The starting design is a nanobody aimed at an acyl carrier protein from Amycolatopsis, and it has no dependable resting place on that target in the model. Every structure and binding effect described here is computed, and none has been measured.

Target sequence: MSTTEEQVRTLLIEKLRVKPDALGADVTLEELSFDSLVLIELSLLLEKRFGIRLAEGELTGEHSIAGVAELVDGKEAAVR

Starting nanobody: QVQLVESGGGLVQAGGSLRLSCAASGFTVSTVLTHWYRQAPGKEREWVAAIYKKGGSTHYADSVKGRFTISRDNAKNTVYLQMNSLKPEDTAVYYCNVVIYLLFREPEDYWGQGTQVTVSS

Modelled complex:
């Protein structure tokens, strides 16, 4: 599990109250009951935590936790 | 007002079956992730199974895979846990749980009061 993935898990648990036992790498945000409002909140949390920018629609319910980490990693590399 | 009410527990012999119900009110059960947890005396609460909102995709703890089945009846707004091939180590109070995300509010974590399952040899 990557450091980014661990940080994403922590945000989900601490800020969005996701149950740790529900957080497998393959679980998608839609499966966690995230609607469009929660996805916006998560996007803002990710931008703040990682110093990145996420365009509308880049973060979707189809992302897994690992997929979110990959998105963040890609955005961090591009900011450099 | 959100409520979860578990029922269907009881005393059963090892190898037997029970079906637990988690009747939900105040929200639509098909729109949220629902969990079953259990707690045996002197132990921490343990995750058992989850049913996800989309398509009824399901996941299970290793200790119950192949024996327990979580399902949902949307018309009755109820989640079920079918427990087969019960073992004494399945003895516990079983709880259902949801986290609900509301507009402009912190997520809300809801638990039922639990239903006792006792498996005798």
């Amino acid at each position: 599990m990557s450091t980014t993935e661990e940080q994403v898990r922590t945000l989900l648990i601490e800020k969005l109250r996701v149950k740790p036992d529900a957080l497998g790498a393959d679980v998608t945000l839609e499966e966690l009951s995230f609607d469009s409002l929660v996805l916006i909140e998560l996007s803002l949390l990710l931008e703040k935590r990682f110093g990145i920018r996420l365009a509308e629609g880049e973060l979707t319910g189809e992302h897994s936790i690992a997929g979110v980490a990959e998105l963040v990693d890609g955005k961090e590399a591009a900011v450099r | 007002q959100v409520q979860l009410v578990e029922s269907g527990g009881g005393l059963v012999q090892a190898g037997g079956s029970l079906r637990l119900s988690c009747a939900a009110s105040g929200f639509t059960v098909s729109t949220v992730l629902t969990h079953w947890y259990r707690q045996a005396p002197g132990k921490e609460r343990e995750w058992v199974a989850a049913i996800y909102k989309k398509g009824g995709s399901t996941h299970y703890a290793d200790s119950v895979k192949g024996r327990f089945t979580i399902s949902r009846d949307n018309a009755k707004n109820t989640v079920y846990l079918q427990m087969n091939s019960l073992k004494p180590e399945d003895t516990a109070v079983y709880y259902c749980n949801v986290v609900i995300y509301l507009l402009f509010r912190e997520p809300e974590d809801y638990w039922g009061q639990g239903t006792q399952v006792t498996v005798s040899s």

Residues are numbered sequentially along each chain, with no antibody numbering scheme. CDR1, CDR2 and CDR3 are the nanobody's binding loops. Each candidate edits the current lead, meaning the best design so far, and is compared with it.

Q: What does Asp109→Tyr do in the binder's CDR3?

A: The edit is predicted to destabilize the complex. It trades a small acidic side chain for a large aromatic one, but neither design has a reliable pose, so contacts cannot explain the result. The starting design remains the lead.

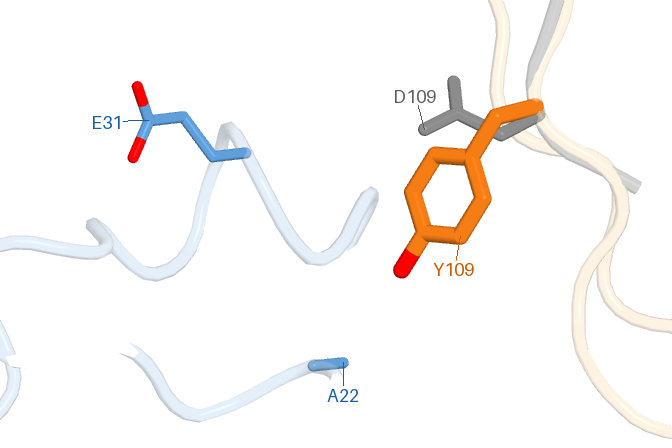
Asp109→Tyr near target Ala22 and Glu31, with the old side chain gray, the new one orange and the target's residues blue, as in all the close-ups. Here and below, any dashes link polar atoms that lie close in one sampled model; a bond that most other predictions lack is treated as absent in the text.

Q: How does Tyr52→Gly + Leu103→Tyr fare?

A: The modelled interaction gets weaker. CDR2 loses an aromatic ring and CDR3 gains one, while the nanobody's placement stays uncertain. Neither edit can be blamed individually, and both are dropped.

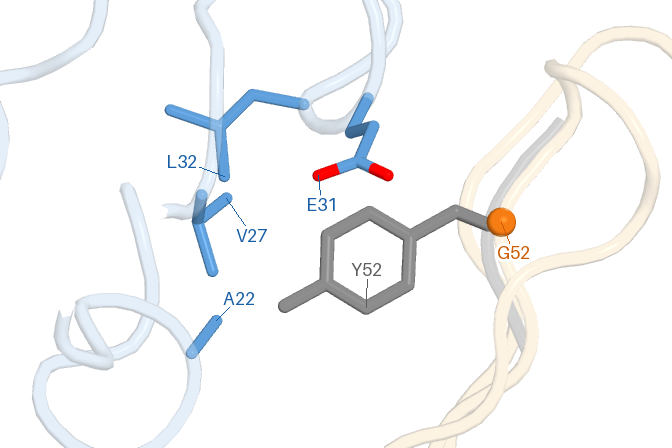
Tyr52→Gly with target Ala22, Val27, Glu31 and Leu32.

Q: What follows from Pro107→Leu in CDR3?

A: This candidate is predicted to destabilize the complex. Proline restricts the backbone, so replacing it may loosen the loop, though there is no trustworthy pose to check that against. Pro107 stays.

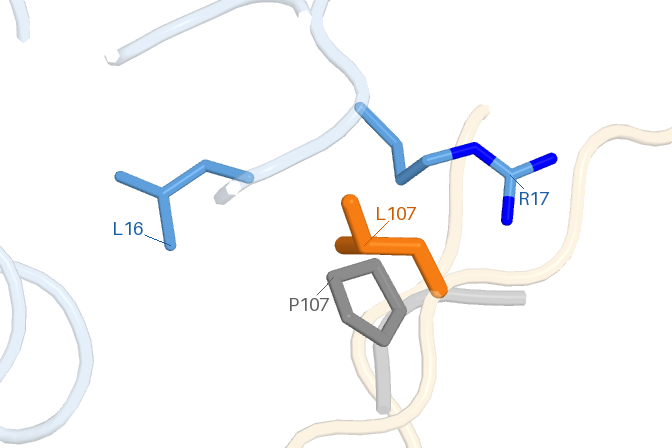
Pro107→Leu beside target Leu16 and Arg17.

Q: And Tyr101→Arg, in the same loop?

A: The modelled interaction weakens. A flexible, positive side chain replaces a flat ring, and the nanobody still does not settle, leaving the cause open. The lead keeps Tyr101.

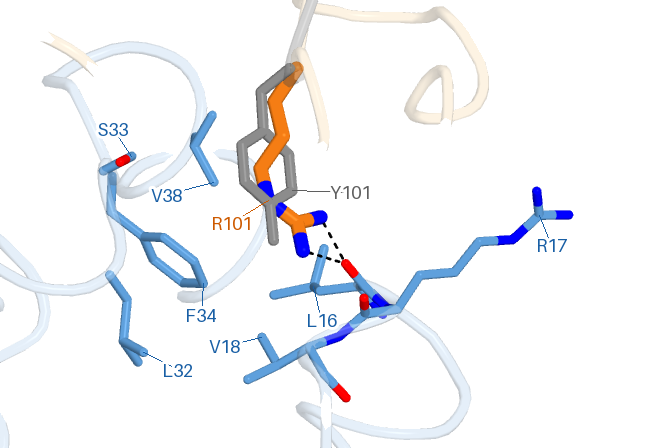
Tyr101→Arg among target Leu16, Val18, Ser33 and Phe34.

Q: What happens with Leu103→Ala in CDR3?

A: The edit is predicted to stabilize the complex, and this candidate becomes the current lead. The nanobody now takes a well-defined pose, with Ala103 against Leu37 and Val38 on a target helix. A methyl group can meet these hydrophobic residues at close range, and leucine may have been too bulky to let the loop sit there.

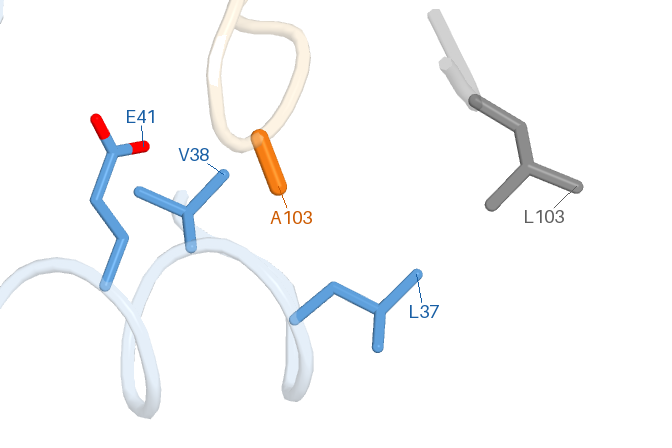
Leu103→Ala with target Leu37, Val38 and Glu41.

Q: With Ala103 in place, what does Asp109→Ser do?

A: The modelled interaction gets weaker. In the current lead, Asp109 forms a salt bridge, a pairing of opposite charges, with Lys19 in a target loop. Serine is shorter and neutral, and makes no lasting contact. The lost pairing is the likely cost, and Asp109 is retained.

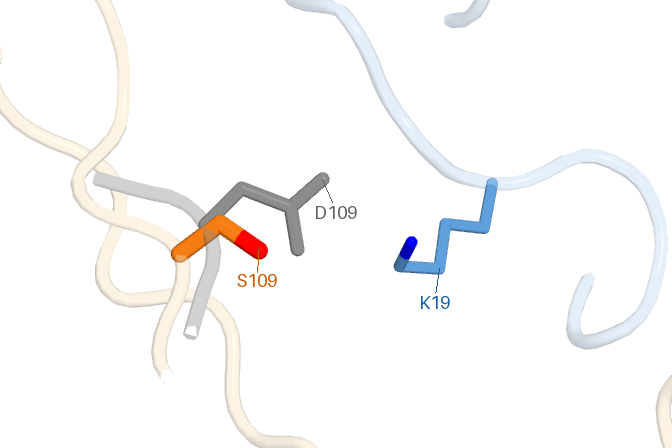
Asp109→Ser beside target Lys19.

Q: How does the complex respond to Phe104→Arg in CDR3?

A: The edit is predicted to destabilize it. Phe104 lies against Glu41 and Leu44 on the target helix, and its backbone hydrogen-bonds to Glu41. Arginine keeps the backbone bond but loses the packing, and forms no salt bridge despite the nearby acid. The ring appears to matter, and it stays.

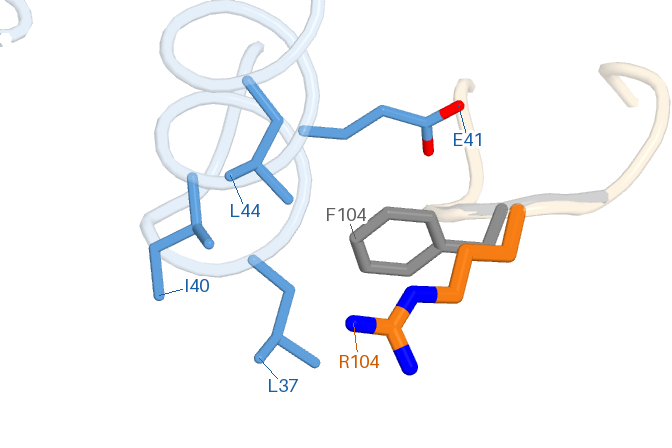
Phe104→Arg with target Leu37, Ile40, Glu41 and Leu44.

Q: What comes of Tyr52→Arg in CDR2?

A: The modelled interaction becomes weaker, so the lead is unchanged. Tyr52 hydrogen-bonds to the backbone of target Ala22 and rests against Val27 and Glu31. With arginine, the pose is no longer dependable. This suggests that tyrosine, combining a packing surface with a polar tip, helps anchor the nanobody.

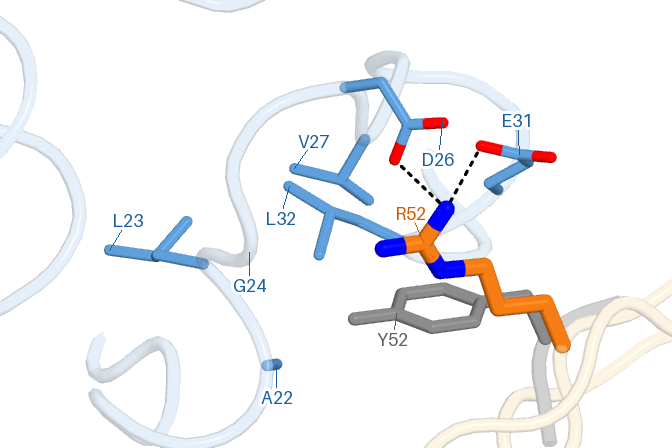
Tyr52→Arg near target Ala22, Val27 and Glu31.

Q: What is the effect of Tyr101→Phe?

A: The predicted stability of the complex is essentially unchanged. Both rings sit against target Val18 and Phe34, so the hydroxyl seems dispensable in this lead. Given the earlier result with arginine, the ring is probably what suits this hydrophobic patch. With nothing gained, Tyr101 remains.

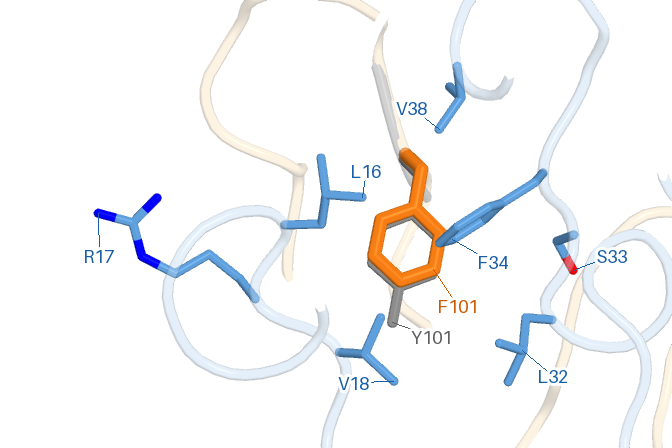
Tyr101→Phe among target Leu16, Val18, Ser33 and Phe34.

Q: Where does Ala103→Trp take the design?

A: It is predicted to destabilize the complex. Alanine fits against target Leu37 and Val38, whereas tryptophan leaves the nanobody without a clear placement. Leucine had no clear placement either, which points to limited room here, even for hydrophobic side chains. Ala103 is kept.

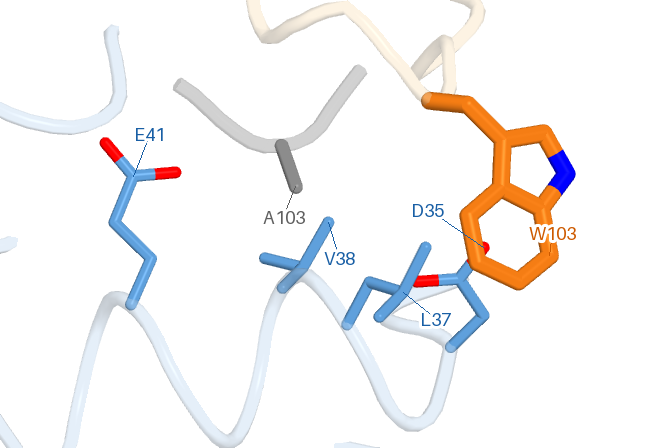
Ala103→Trp with target Asp35, Leu37, Val38 and Glu41.

Q: What about Leu102→Lys, one position earlier in CDR3?

A: The modelled interaction stays about as strong. Leucine only grazes target Val38 and Glu41, and lysine does the same. A side chain so lightly engaged can apparently go from hydrophobic to charged with little consequence. The edit is not adopted.

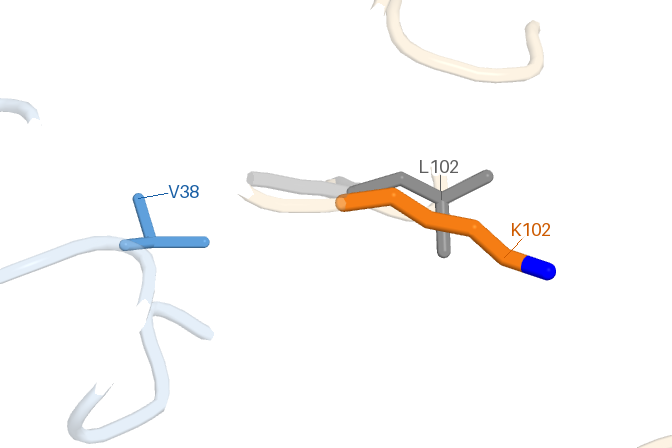
Leu102→Lys near target Val38.

Q: What does Tyr52→Arg + Val99→Leu produce?

A: The modelled interaction gets much weaker, and both edits are discarded. The lead has Tyr52 against target Ala22, Val27 and Glu31, and Val99 of CDR3 against Lys19, but the candidate has no reliable pose. Tyr52→Arg alone did less predicted harm, so the larger leucine may add to the damage, although it is not tested by itself.

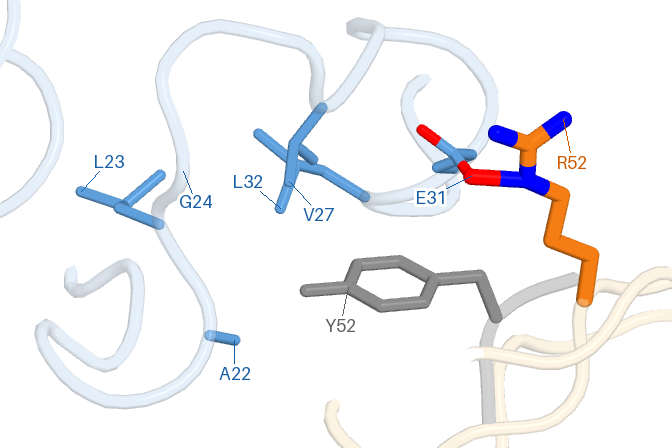
Tyr52→Arg, one edit of this pair, near target Ala22, Val27 and Glu31.

Q: How does Lys53→Ala in CDR2 turn out?

A: The edit is predicted to stabilize the complex greatly, giving a new lead. Lys53 rested on target Ser33. Ala53 instead packs against Glu31 and forms a backbone-to-backbone hydrogen bond with it. Removing the long side chain plausibly lets the two main chains approach each other.

Other contacts shift too. The binder's Tyr52 and His59 gain packing on target Ala22 as His35 loses it, and Tyr101 now meets target Ser33.

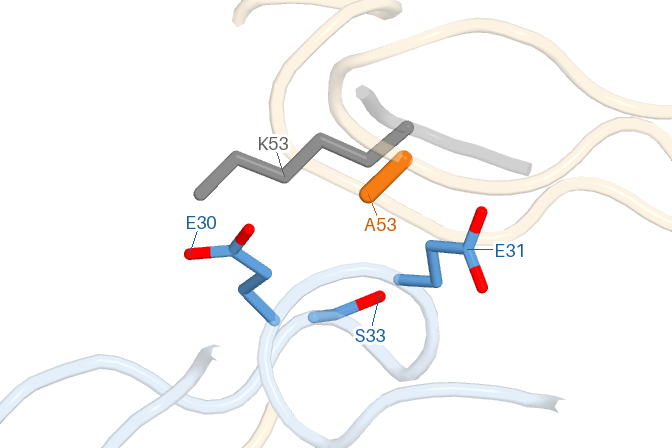
Lys53→Ala with target Glu30, Glu31 and Ser33.

Q: Next door in CDR2, what does Lys54→Thr do?

A: The modelled interaction weakens, and Lys54 stays. Lysine lies along target Glu30 and forms a salt bridge with it, while the short, neutral threonine hardly reaches it. The binder's Leu33 and His35 gain contact with target Ala22, but His59 leaves that residue and Tyr101 leaves target Ser33. Lost reach, lost charge or both could be responsible.

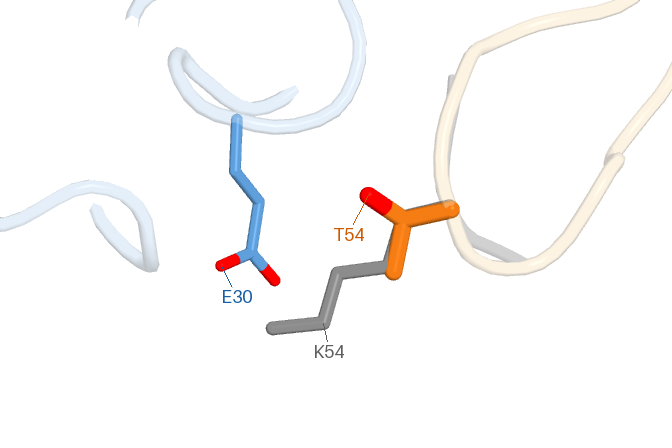
Lys54→Thr beside target Glu30.

Q: What is the result of His35→Gly in CDR1?

A: The complex is predicted to be about as stable as before, and the lead stands. His35 only brushes target Lys19 and Ala22, and glycine makes no regular contact.

Elsewhere, the binder's Leu33 loses a backbone hydrogen bond to target Ser33, Tyr37 loses a hydrogen bond to target Asp21, and His59 leaves target Ala22. New packing by Leu33 on Ala22 and Ala53 on Ser33 may compensate.

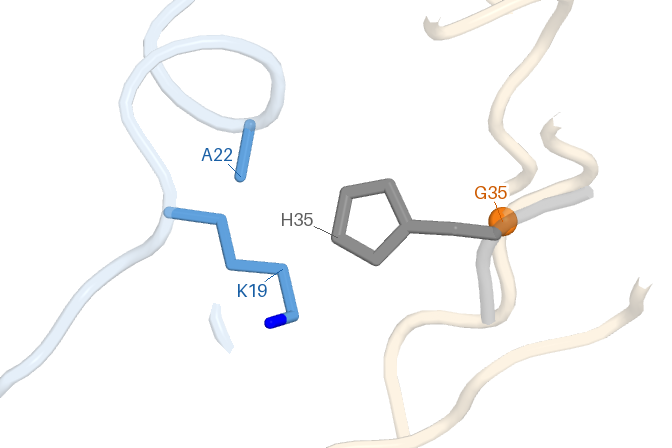
His35→Gly near target Lys19 and Ala22.

Q: Back in CDR3, how does Asp109→Thr compare?

A: This edit is predicted to destabilize the complex and is left out. Like serine, threonine gives up the salt bridge to target Lys19 and finds no steady partner. The binder's Ala53 gains contact with target Ser33, but Leu33 and Tyr101 lose theirs, and His59 leaves target Ala22. A hydroxyl seems a poor substitute for the negative charge.

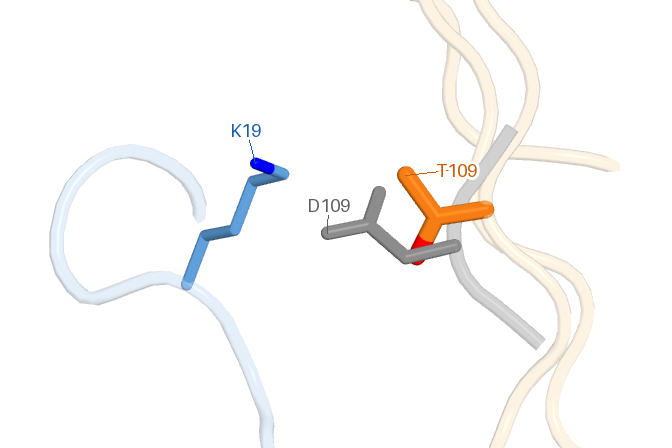
Asp109→Thr beside target Lys19.

Q: And Asp109→Trp?

A: The modelled interaction gets weaker here as well. Tryptophan does pack against target Lys19, but it cannot form the salt bridge. Among other shifts, the binder's Tyr52 gains a hydrogen bond to the backbone of target Gly24, while Leu33 and Tyr37 lose theirs to target Ser33 and Asp21.

Tyrosine, serine, threonine and tryptophan all lack aspartate's charge, the simplest explanation for their shared result. Asp109 is carried forward.

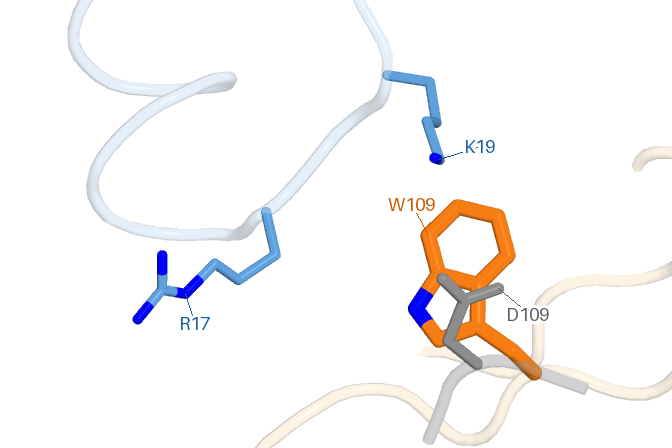
Asp109→Trp with target Arg17 and Lys19.

Q: What happens with Ser57→Arg + Leu102→Arg?

A: The pair is predicted to stabilize the complex, and both edits enter the current lead. In CDR2, Ser57 made a hydrogen bond to target Glu31, whereas the longer, positive Arg57 forms salt bridges with both Asp26 and Glu31. Arg102 has no steady contact, losing even leucine's light touch on Val38 and Glu41.

Tyr101 also moves from target Val18 to Leu16, packing against it and hydrogen-bonding to its backbone, and Pro107 joins it on Leu16. His59 and Val99 lose their packing on target Ala22 and Lys19, respectively. Arg57 looks the likelier contributor, but neither edit is tested alone.

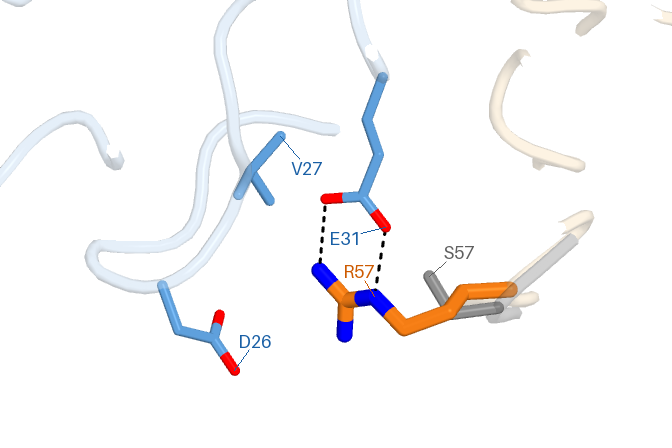
Ser57→Arg, one edit of this pair, with target Asp26, Val27 and Glu31.

Q: What does Lys54→Arg do?

A: The modelled interaction is little changed, and the lead keeps lysine. Arginine still packs against target Glu30, though without the salt bridge. Since threonine lost nearly all contact and fared worse, a long side chain, perhaps helped by its positive charge, seems to matter more than that particular bridge.

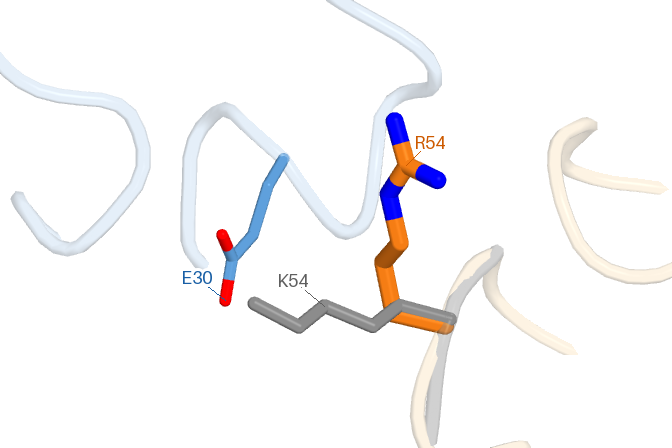
Lys54→Arg beside target Glu30.

The best design overall carries Lys53→Ala + Ser57→Arg + Leu102→Arg + Leu103→Ala. Its modelled interaction is far stronger than that of the starting nanobody, and its pose is predicted with confidence.

Final nanobody: QVQLVESGGGLVQAGGSLRLSCAASGFTVSTVLTHWYRQAPGKEREWVAAIYAKGGRTHYADSVKGRFTISRDNAKNTVYLQMNSLKPEDTAVYYCNVVIYRAFREPEDYWGQGTQVTVSS

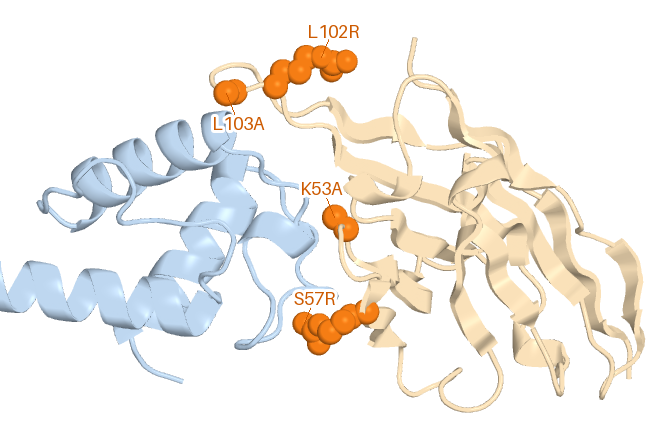
The whole final complex, with the target pale blue, the binder pale orange and the side chains that differ from the start as orange spheres.

The predictions favor a binder that fits closely against this target's hydrophobic patches and complements the charges around them. In CDR3, that means a small side chain at 103 against target Leu37 and Val38, and phenylalanine at 104 against Ile40, Glu41 and Leu44. An aromatic ring suits 101, where it meets target Leu16, Ser33 and Phe34. Pro107 packs on target Leu16 and Arg17, and an acid at 109 pairs with target Lys19. Position 102 appears tolerant.

In CDR2, the predictions favor tyrosine at 52 against target Ala22, Val27 and Glu31, and alanine at 53, where the backbone bonds to Glu31. A long, basic side chain suits 54, beside target Glu30, and probably 57, facing Asp26 and Glu31. The binder's Leu33, His35, Trp47 and Glu106 complete the interface, meeting target Leu32 and Ser33, Lys19, Asp21 and Arg17, respectively. Of those four, only His35 is edited, with little predicted effect.

The models argue against bulk at 103, lysine at 53, a short neutral side chain at 54, leucine at 107 and loss of the charge at 109. They also disfavor arginine in place of the rings at 52, 101 and 104, even where an acidic target residue lies close by.